Client: The target is a phosphopantetheine-binding protein from Streptomyces, and the site spans helices and adjoining loops.

Target sequence: MTGGTPDIGRMWDGRFEEVLRRHLPAGDSVELRADHELSKLGLDSLEIIRLLLDMEESYAIAFPDERLTGETFQTVASLWAALCEVVAEQTVDG

Starting nanobody: QVQLVESGGGLVQAGGSLRLSCAASGSTSRILYMGWYRQAPGKQRELVAAIIGTDMIEYADSVKGRFTLSRDNAKNTVYLQMNSLKPEDTAVYYCNVVVRNEYWGQGTQVTVSS

Here is the predicted structure of the unmutated complex.
Amino acid sequence: MTGGTPDIGRMWDGRFEEVLRRHLPAGDSVELRADHELSKLGLDSLEIIRLLLDMEESYAIAFPDERLTGETFQTVASLWAALCEVVAEQTVDG
Amino acid sequence: QVQLVESGGGLVQAGGSLRLSCAASGSTSRILYMGWYRQAPGKQRELVAAIIGTDMIEYADSVKGRFTLSRDNAKNTVYLQMNSLKPEDTAVYYCNVVVRNEYWGQGTQVTVSS
Repeated sequence: MTGGTPDIGRMWDGRFEEVLRRHLPAGDSVELRADHELSKLGLDSLEIIRLLLDMEESYAIAFPDERLTGETFQTVASLWAALCEVVAEQTVDG
Repeated sequence: QVQLVESGGGLVQAGGSLRLSCAASGSTSRILYMGWYRQAPGKQRELVAAIIGTDMIEYADSVKGRFTLSRDNAKNTVYLQMNSLKPEDTAVYYCNVVVRNEYWGQGTQVTVSS
């Protein structure tokens, strides 16, 4: 267990969780797990795109079209992983 | 600004086919979502089919196996091939596109006679 964050599947930061929860019908009342399918959390495809736009604004990034796939939007973890990769690709110290 | 032009609706006998087109023009450099919704009189607008990104396609259960959604990226046009049409498919069909803002077409009527 991590010393500061006691749970399983909580691998994402607070900004990600805040943005994601704004798009969930259950809002703050659902316990998010890494393996939760986004569709089972109540997000239809149009709302997933609205969530994507909020993520892009919050992280100052733009998802490449190649990442806008069913794999990316399958679960909470897959969305977070794709977001981290895009952030790393578009945030260069140099 | 994005402008949508829907076409391809009309009257067809049950069992027949129609192909709907929705052409997007204007500020279309980044289209994230293109799809079709439909609304029958007295009913709520419902999803028919949509393309998200490059390869994610969603269909309503009531149309799976009968309708096929496709896109021509060079023309920013989405097509809905509707086969094996039933009277319950009668509705106004609306194109929906998301770039940064959400856009809807004016609709095209599809009527299926028994």

Consultant: The structures and binding effects here are all computed predictions, not measurements. Numbering runs sequentially along each chain, without an antibody scheme. Each step builds on the best design so far, the reference, and is compared with it.

Client: Tell me whether the nanobody's T54→N + E58→T variant gains or loses affinity.

Consultant: Neither; predicted affinity is about the same, so the reference stays. In CDR2, position 54 remains peripheral, while the shorter T58 gives up a hydrogen bond to target S45.

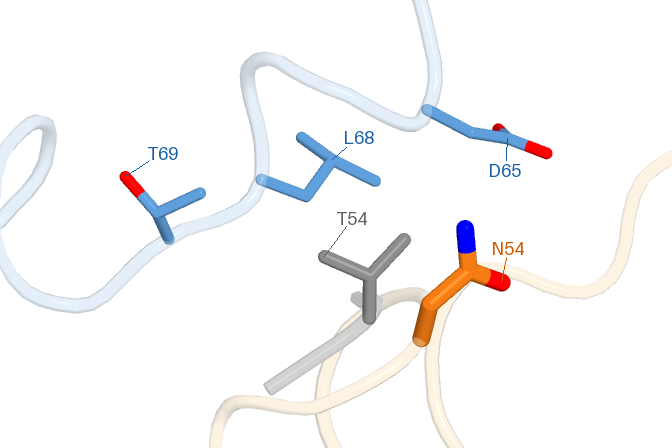
T54→N near target D65, L68 and T69, with the old side chain gray, the new one orange and target residues blue. Only one of the repeated predictions is pictured each time, with dashes for its possible hydrogen bonds; the description keeps to bonds found in a majority of the models.

Client: What is the expected outcome of R30→Y + M56→R?

Consultant: Probably diminished binding. In the reference, binder R30 forms a salt bridge with target E56 and a hydrogen bond to the F63 backbone, while binder M56 rests against target T69 and G70. Neither replacement is placed reliably, so blaming lost contacts is only an inference.

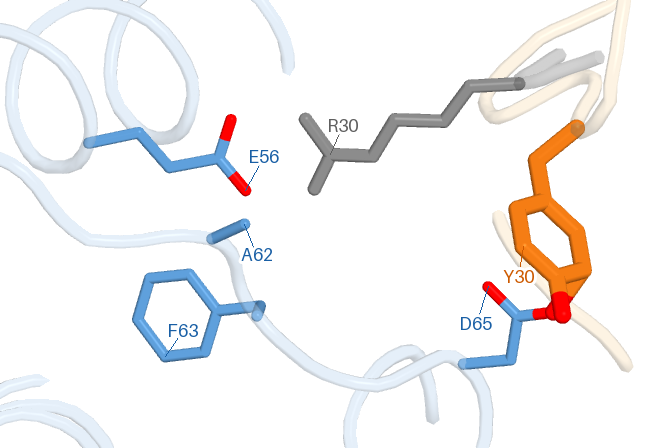
R30→Y beside target E56, F63 and D65.

Client: In what direction, if any, would M34→S move binding?

Consultant: It is predicted to stay put, and the substitution is not kept. Binder M34 has no consistent target contact, and the serine's placement is uncertain.

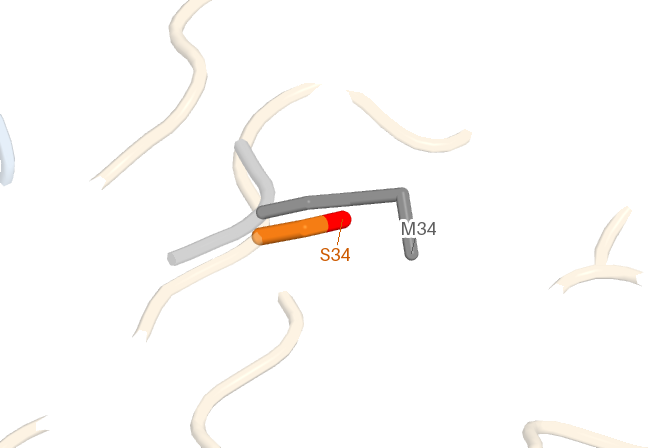
M34→S, with no target residue near enough to draw.

Client: Does Y33→H + V99→T help or hurt?

Consultant: It helps greatly in the prediction, making this the new reference. Binder H33 keeps tyrosine's contacts with target S45, L46 and I49 and adds a hydrogen bond to S45, against which binder E58 now also settles. Binder T99, like valine, only grazes target L53. The compact, polar histidine ring plausibly suits the serine, but neither substitution is tested alone.

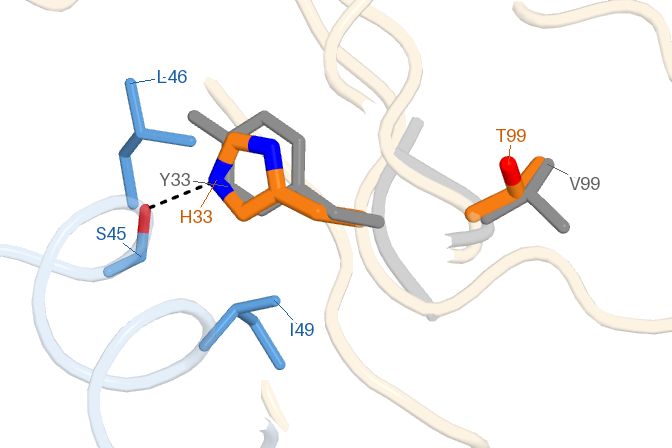
Y33→H + V99→T with target S45, L46 and I49.

Client: What's the binding outcome of R30→V + D55→S?

Consultant: A large predicted reduction. Short, uncharged valine cannot reproduce arginine's bonds to target E56 and F63, and serine loses a faint touch on target L68 and T69. Binder R100 takes up a salt bridge with E56, apparently without compensating.

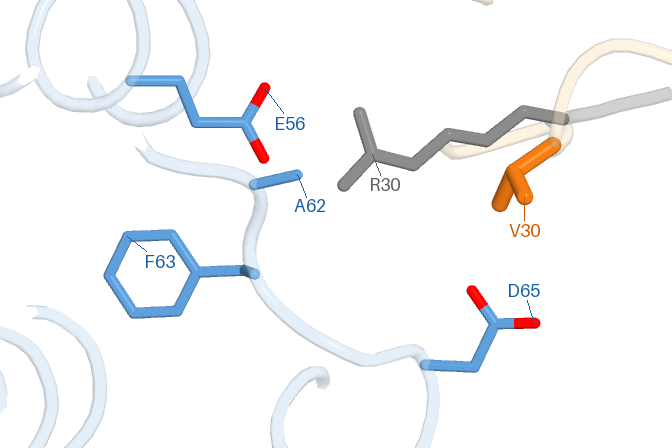
R30→V beside target E56, F63 and D65.

Client: Consider T54→I. Does it raise, lower or preserve binding?

Consultant: It preserves predicted binding, and the reference stands. Isoleucine trades a light touch on target L68 for contact with D65, whose charge probably offers a hydrocarbon side chain little.

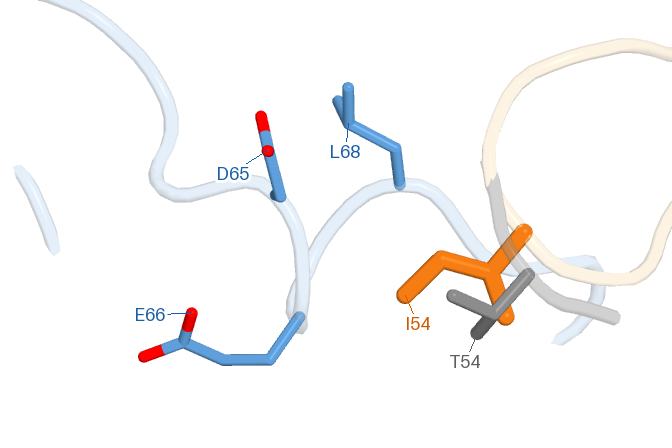
T54→I near target D65, E66 and L68.

Client: Does the G53→L variant gain or lose affinity?

Consultant: It gains predicted affinity and becomes the reference. Glycine only skims target L68, whereas leucine reaches I49, L68, T69 and F73, probably filling a largely hydrophobic hollow. Binder T54 also gains a hydrogen bond to the target's L68 backbone, although binder I52, M56 and E58 each shed a contact.

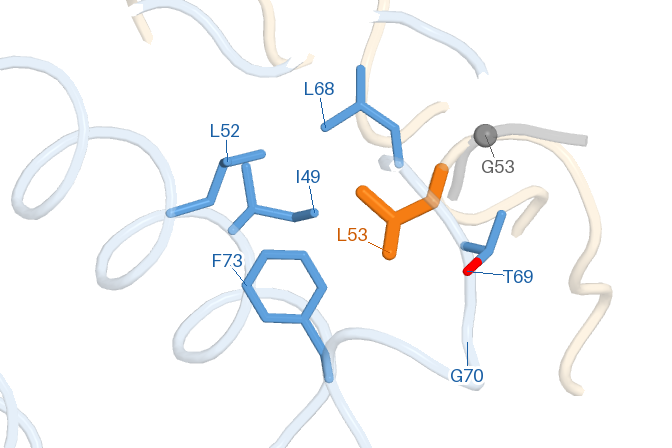
G53→L among target I49, L68, T69 and F73.

Client: What outcome is expected for T54→V?

Consultant: Probably much weaker binding. Binder T54 now lies against target L68 and hydrogen-bonds to its backbone; valine, similarly sized but without the hydroxyl, only brushes D65 and L68. Since isoleucine is tolerated before those bonds form, the cost seems to depend on the surrounding loop.

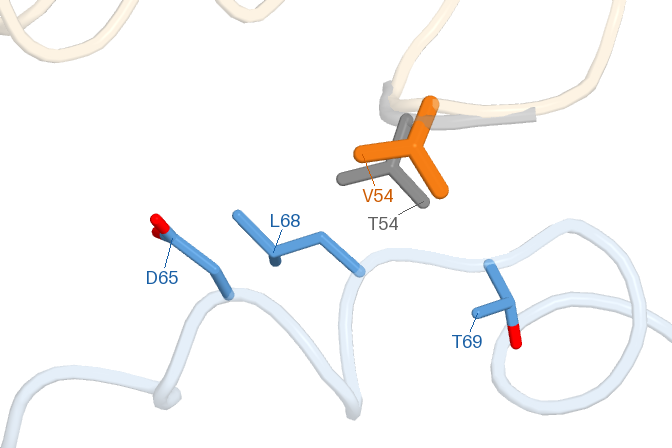
T54→V near target D65, L68 and T69.

Client: Which way, if any, would D55→K move binding?

Consultant: Downward, as modelled. Binder D55 contacts target T69 and hydrogen-bonds to the G70 backbone, while lysine finds no lasting partner. Binder L53 also loses target T69, and binder T54 its bonds to L68, suggesting a disturbance along CDR2.

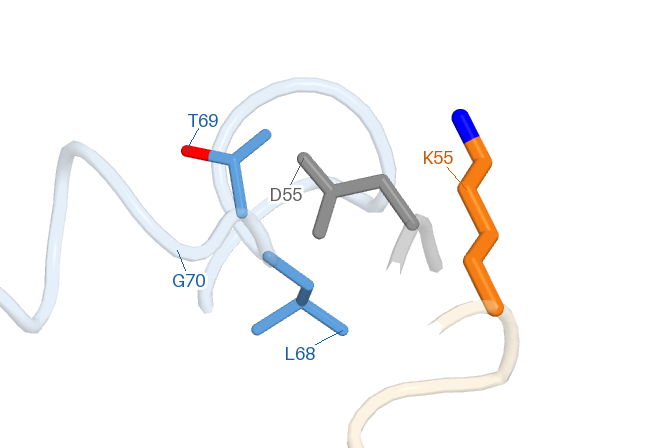
D55→K near target L68, T69 and G70.

Client: Does L32→N + M56→S help or hurt?

Consultant: It hurts predicted binding badly. Binder L32 covers target I49, L52 and L53, but polar asparagine retains only I49. Serine also loosens methionine's contact with target G70. Reduced nonpolar coverage is a likely cause, with either substitution potentially contributing.

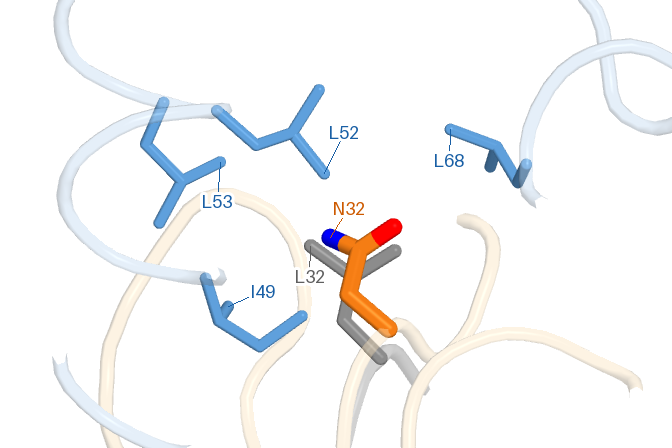
L32→N facing target I49, L52, L53 and L68.

Client: What's the binding outcome of I52→W + T54→R?

Consultant: A predicted improvement, and both enter the reference. Binder I52 contacts only target S45, while the broad tryptophan ring spans S45, I48 and I49. Arginine surrenders threonine's bonds to target L68, binder D55 loses its hold on T69 and G70, and binder E58 gains a hydrogen bond to S45. The added packing may outweigh the losses, though the pairing leaves the credit unsettled.

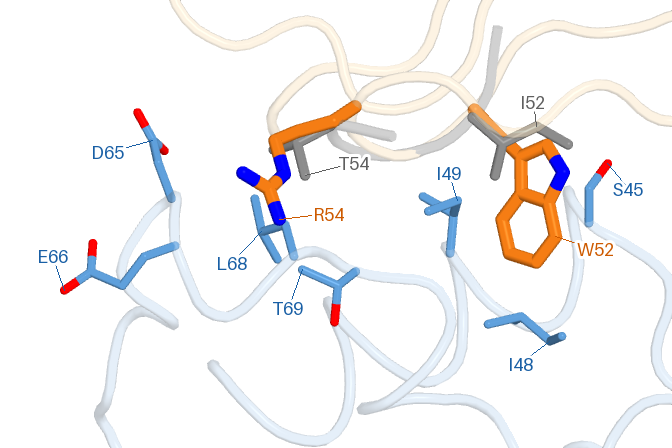
I52→W + T54→R with target S45, I48, I49, D65 and L68.

Client: Consider L32→F + A50→I. Does it raise, lower or preserve binding?

Consultant: It lowers computed binding. Phenylalanine adds target L68 to leucine's contacts, and binder position 50 still hardly reaches target S45. However, binder W52 and L53 both lose target I49, and binder H33 no longer fits snugly against S45. Extra bulk may displace the neighbours.

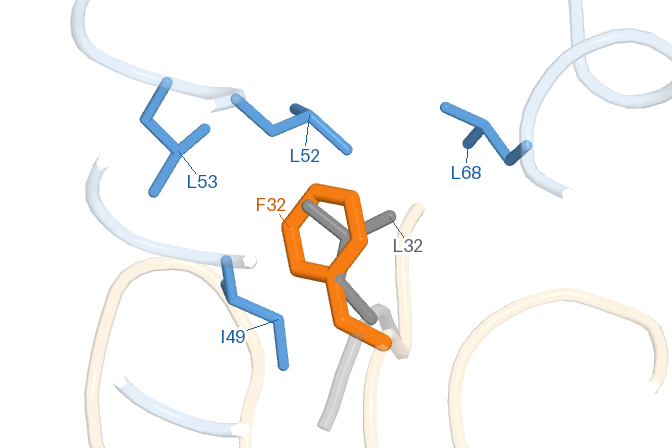
L32→F facing target I49, L52, L53 and L68.

Client: Tell me whether E58→R + T99→I gains or loses affinity.

Consultant: It loses predicted affinity. Binder E58 hydrogen-bonds to target S45, backbone included, whereas arginine, a donor rather than an acceptor, makes no stable contact. Binder position 99 stays marginal. Those bonds may matter here, although the earlier variant with threonine at 58 tolerates losing its bond.

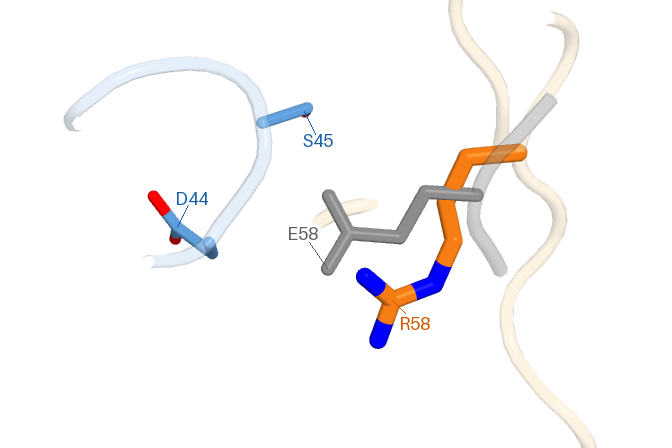
E58→R near target D44 and S45.

Client: What is the expected outcome of L53→Y + R100→M?

Consultant: Probably diminished binding. Tyrosine meets the same target residues as leucine, I49, L68, T69 and F73, and binder position 100 grazes target L53 either way. The contacts don't explain the decline.

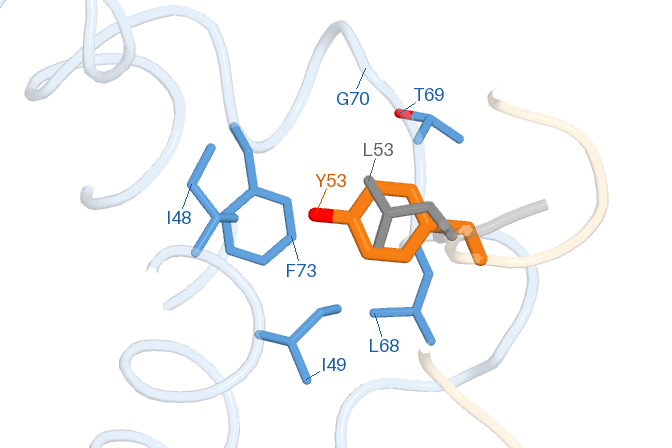
L53→Y among target I49, L68, T69 and F73.

Client: In what direction, if any, would R54→K move binding?

Consultant: No real movement is predicted, so arginine stays. Both long, positive side chains only skim target D65 and L68, which fits their being interchangeable here.

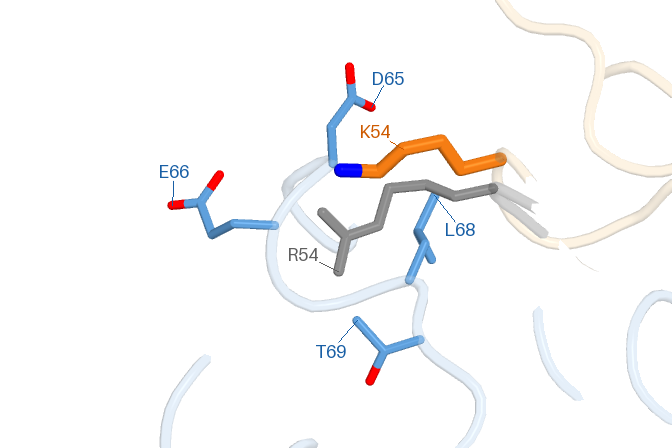
R54→K near target D65, E66, L68 and T69.

Client: Does R30→N + H33→K help or hurt?

Consultant: It is expected to hurt. Asparagine loses arginine's links to target E56 and F63. Flexible lysine keeps target I49 but lacks histidine's contacts with S45 and L46. Binder L53 and V98 also come away from I49, so several losses may contribute, despite new contacts from binder R54.

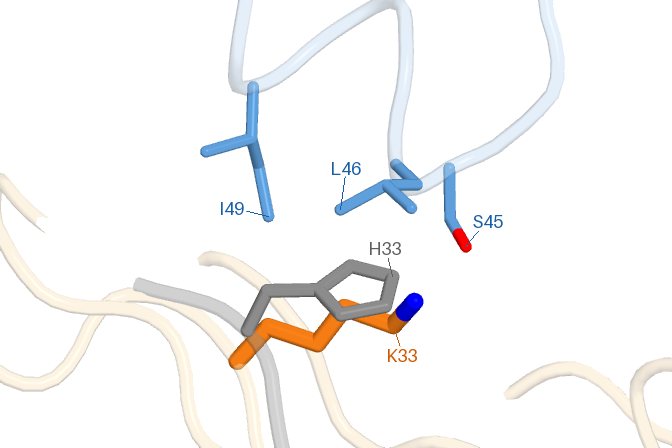
H33→K beside target S45, L46 and I49.

Client: What's the binding outcome of L32→N + T99→S?

Consultant: A predicted reduction. Asparagine again keeps target I49 while losing L52 and L53, and binder position 99 remains at the fringe. That points to the missing leucine, without isolating it.

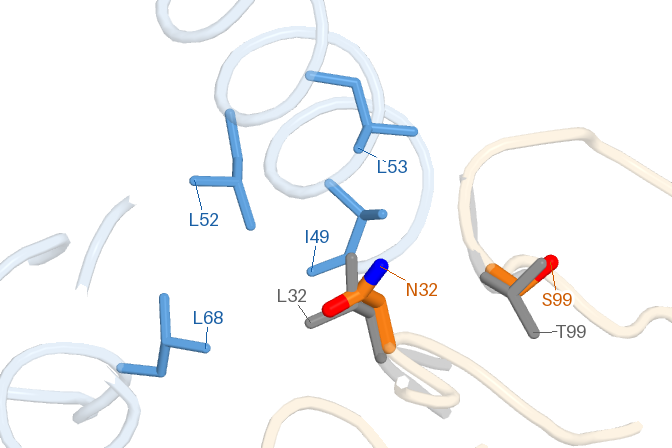
L32→N + T99→S with target I49, L52, L53 and L68.

Client: Consider L53→D + R100→F. Does it raise, lower or preserve binding?

Consultant: It lowers predicted binding sharply. Aspartate hydrogen-bonds to the target backbone at T69 and G70 but abandons I49, L68 and F73, while phenylalanine only brushes target L53 and E56. Binder R30 also loses its bond to target F63. A charge is probably a poor exchange for leucine in these greasy surroundings.

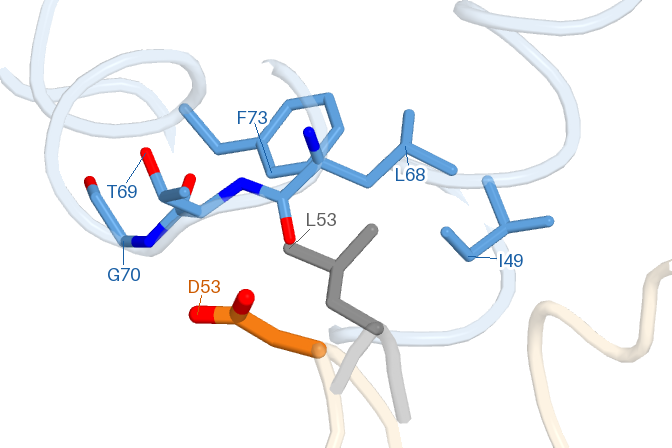
L53→D among target I49, L68, T69, G70 and F73.

Client: Does the L32→N + V98→N variant gain or lose affinity?

Consultant: It loses a great deal of predicted affinity. Binder N32 gives up target L52 and L53, binder N98 loosens valine's contact with target I49, and binder W52 loses I49 too. Two polar amides seem ill suited to this hydrophobic helix face.

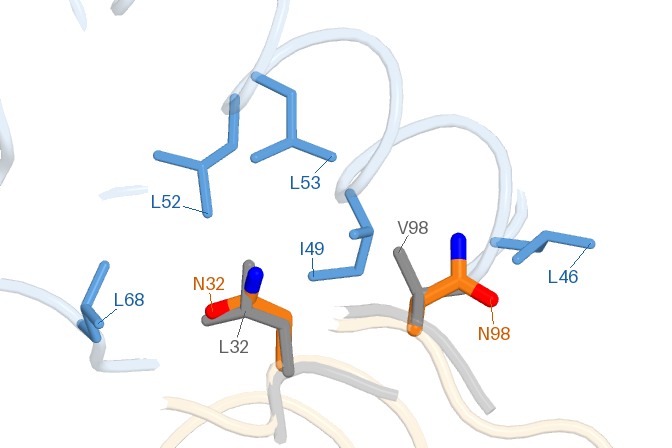
L32→N + V98→N with target L46, I49, L52 and L53.

Client: Which design is best overall?

Consultant: The one carrying Y33→H + I52→W + G53→L + T54→R + V99→T. It is predicted to bind far better than the start, with a confidently modelled interface.

Final sequence: QVQLVESGGGLVQAGGSLRLSCAASGSTSRILHMGWYRQAPGKQRELVAAIWLRDMIEYADSVKGRFTLSRDNAKNTVYLQMNSLKPEDTAVYYCNVVTRNEYWGQGTQVTVSS

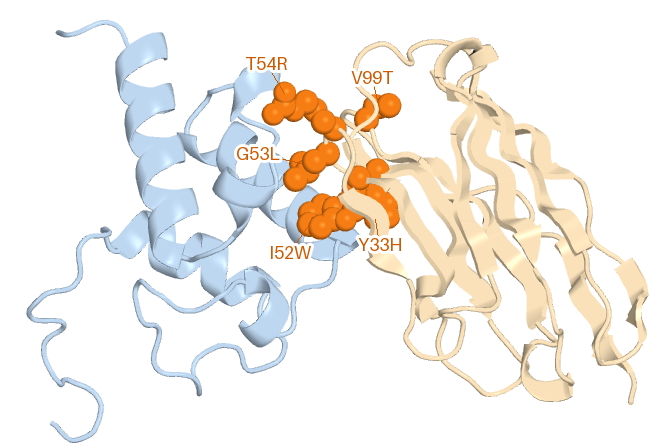
The final complex, with the target pale blue, the binder pale orange and side chains that differ from the start as orange spheres.

Client: What does this target want from a binder?

Consultant: The predictions favor hydrophobic coverage around target I49: leucines at binder positions 32 and 53, tryptophan at 52 and valine at 98, with framework Y37 and W104 against target L46. Of the retained substitutions, only G53→L shows its benefit alone.

Around that core, they favor matched polar partners: binder R30 for target E56 and the F63 backbone, binder H33 and E58 for target S45, and binder E102 for target R50. Binder position 54 depends on its neighbours, accepting arginine or lysine in the final setting.

They disfavor lysine at binder position 55 and, on evidence from paired substitutions, replacing R30, putting polar or aromatic side chains at 32 or 53, or adding positive charge at 33 or 58.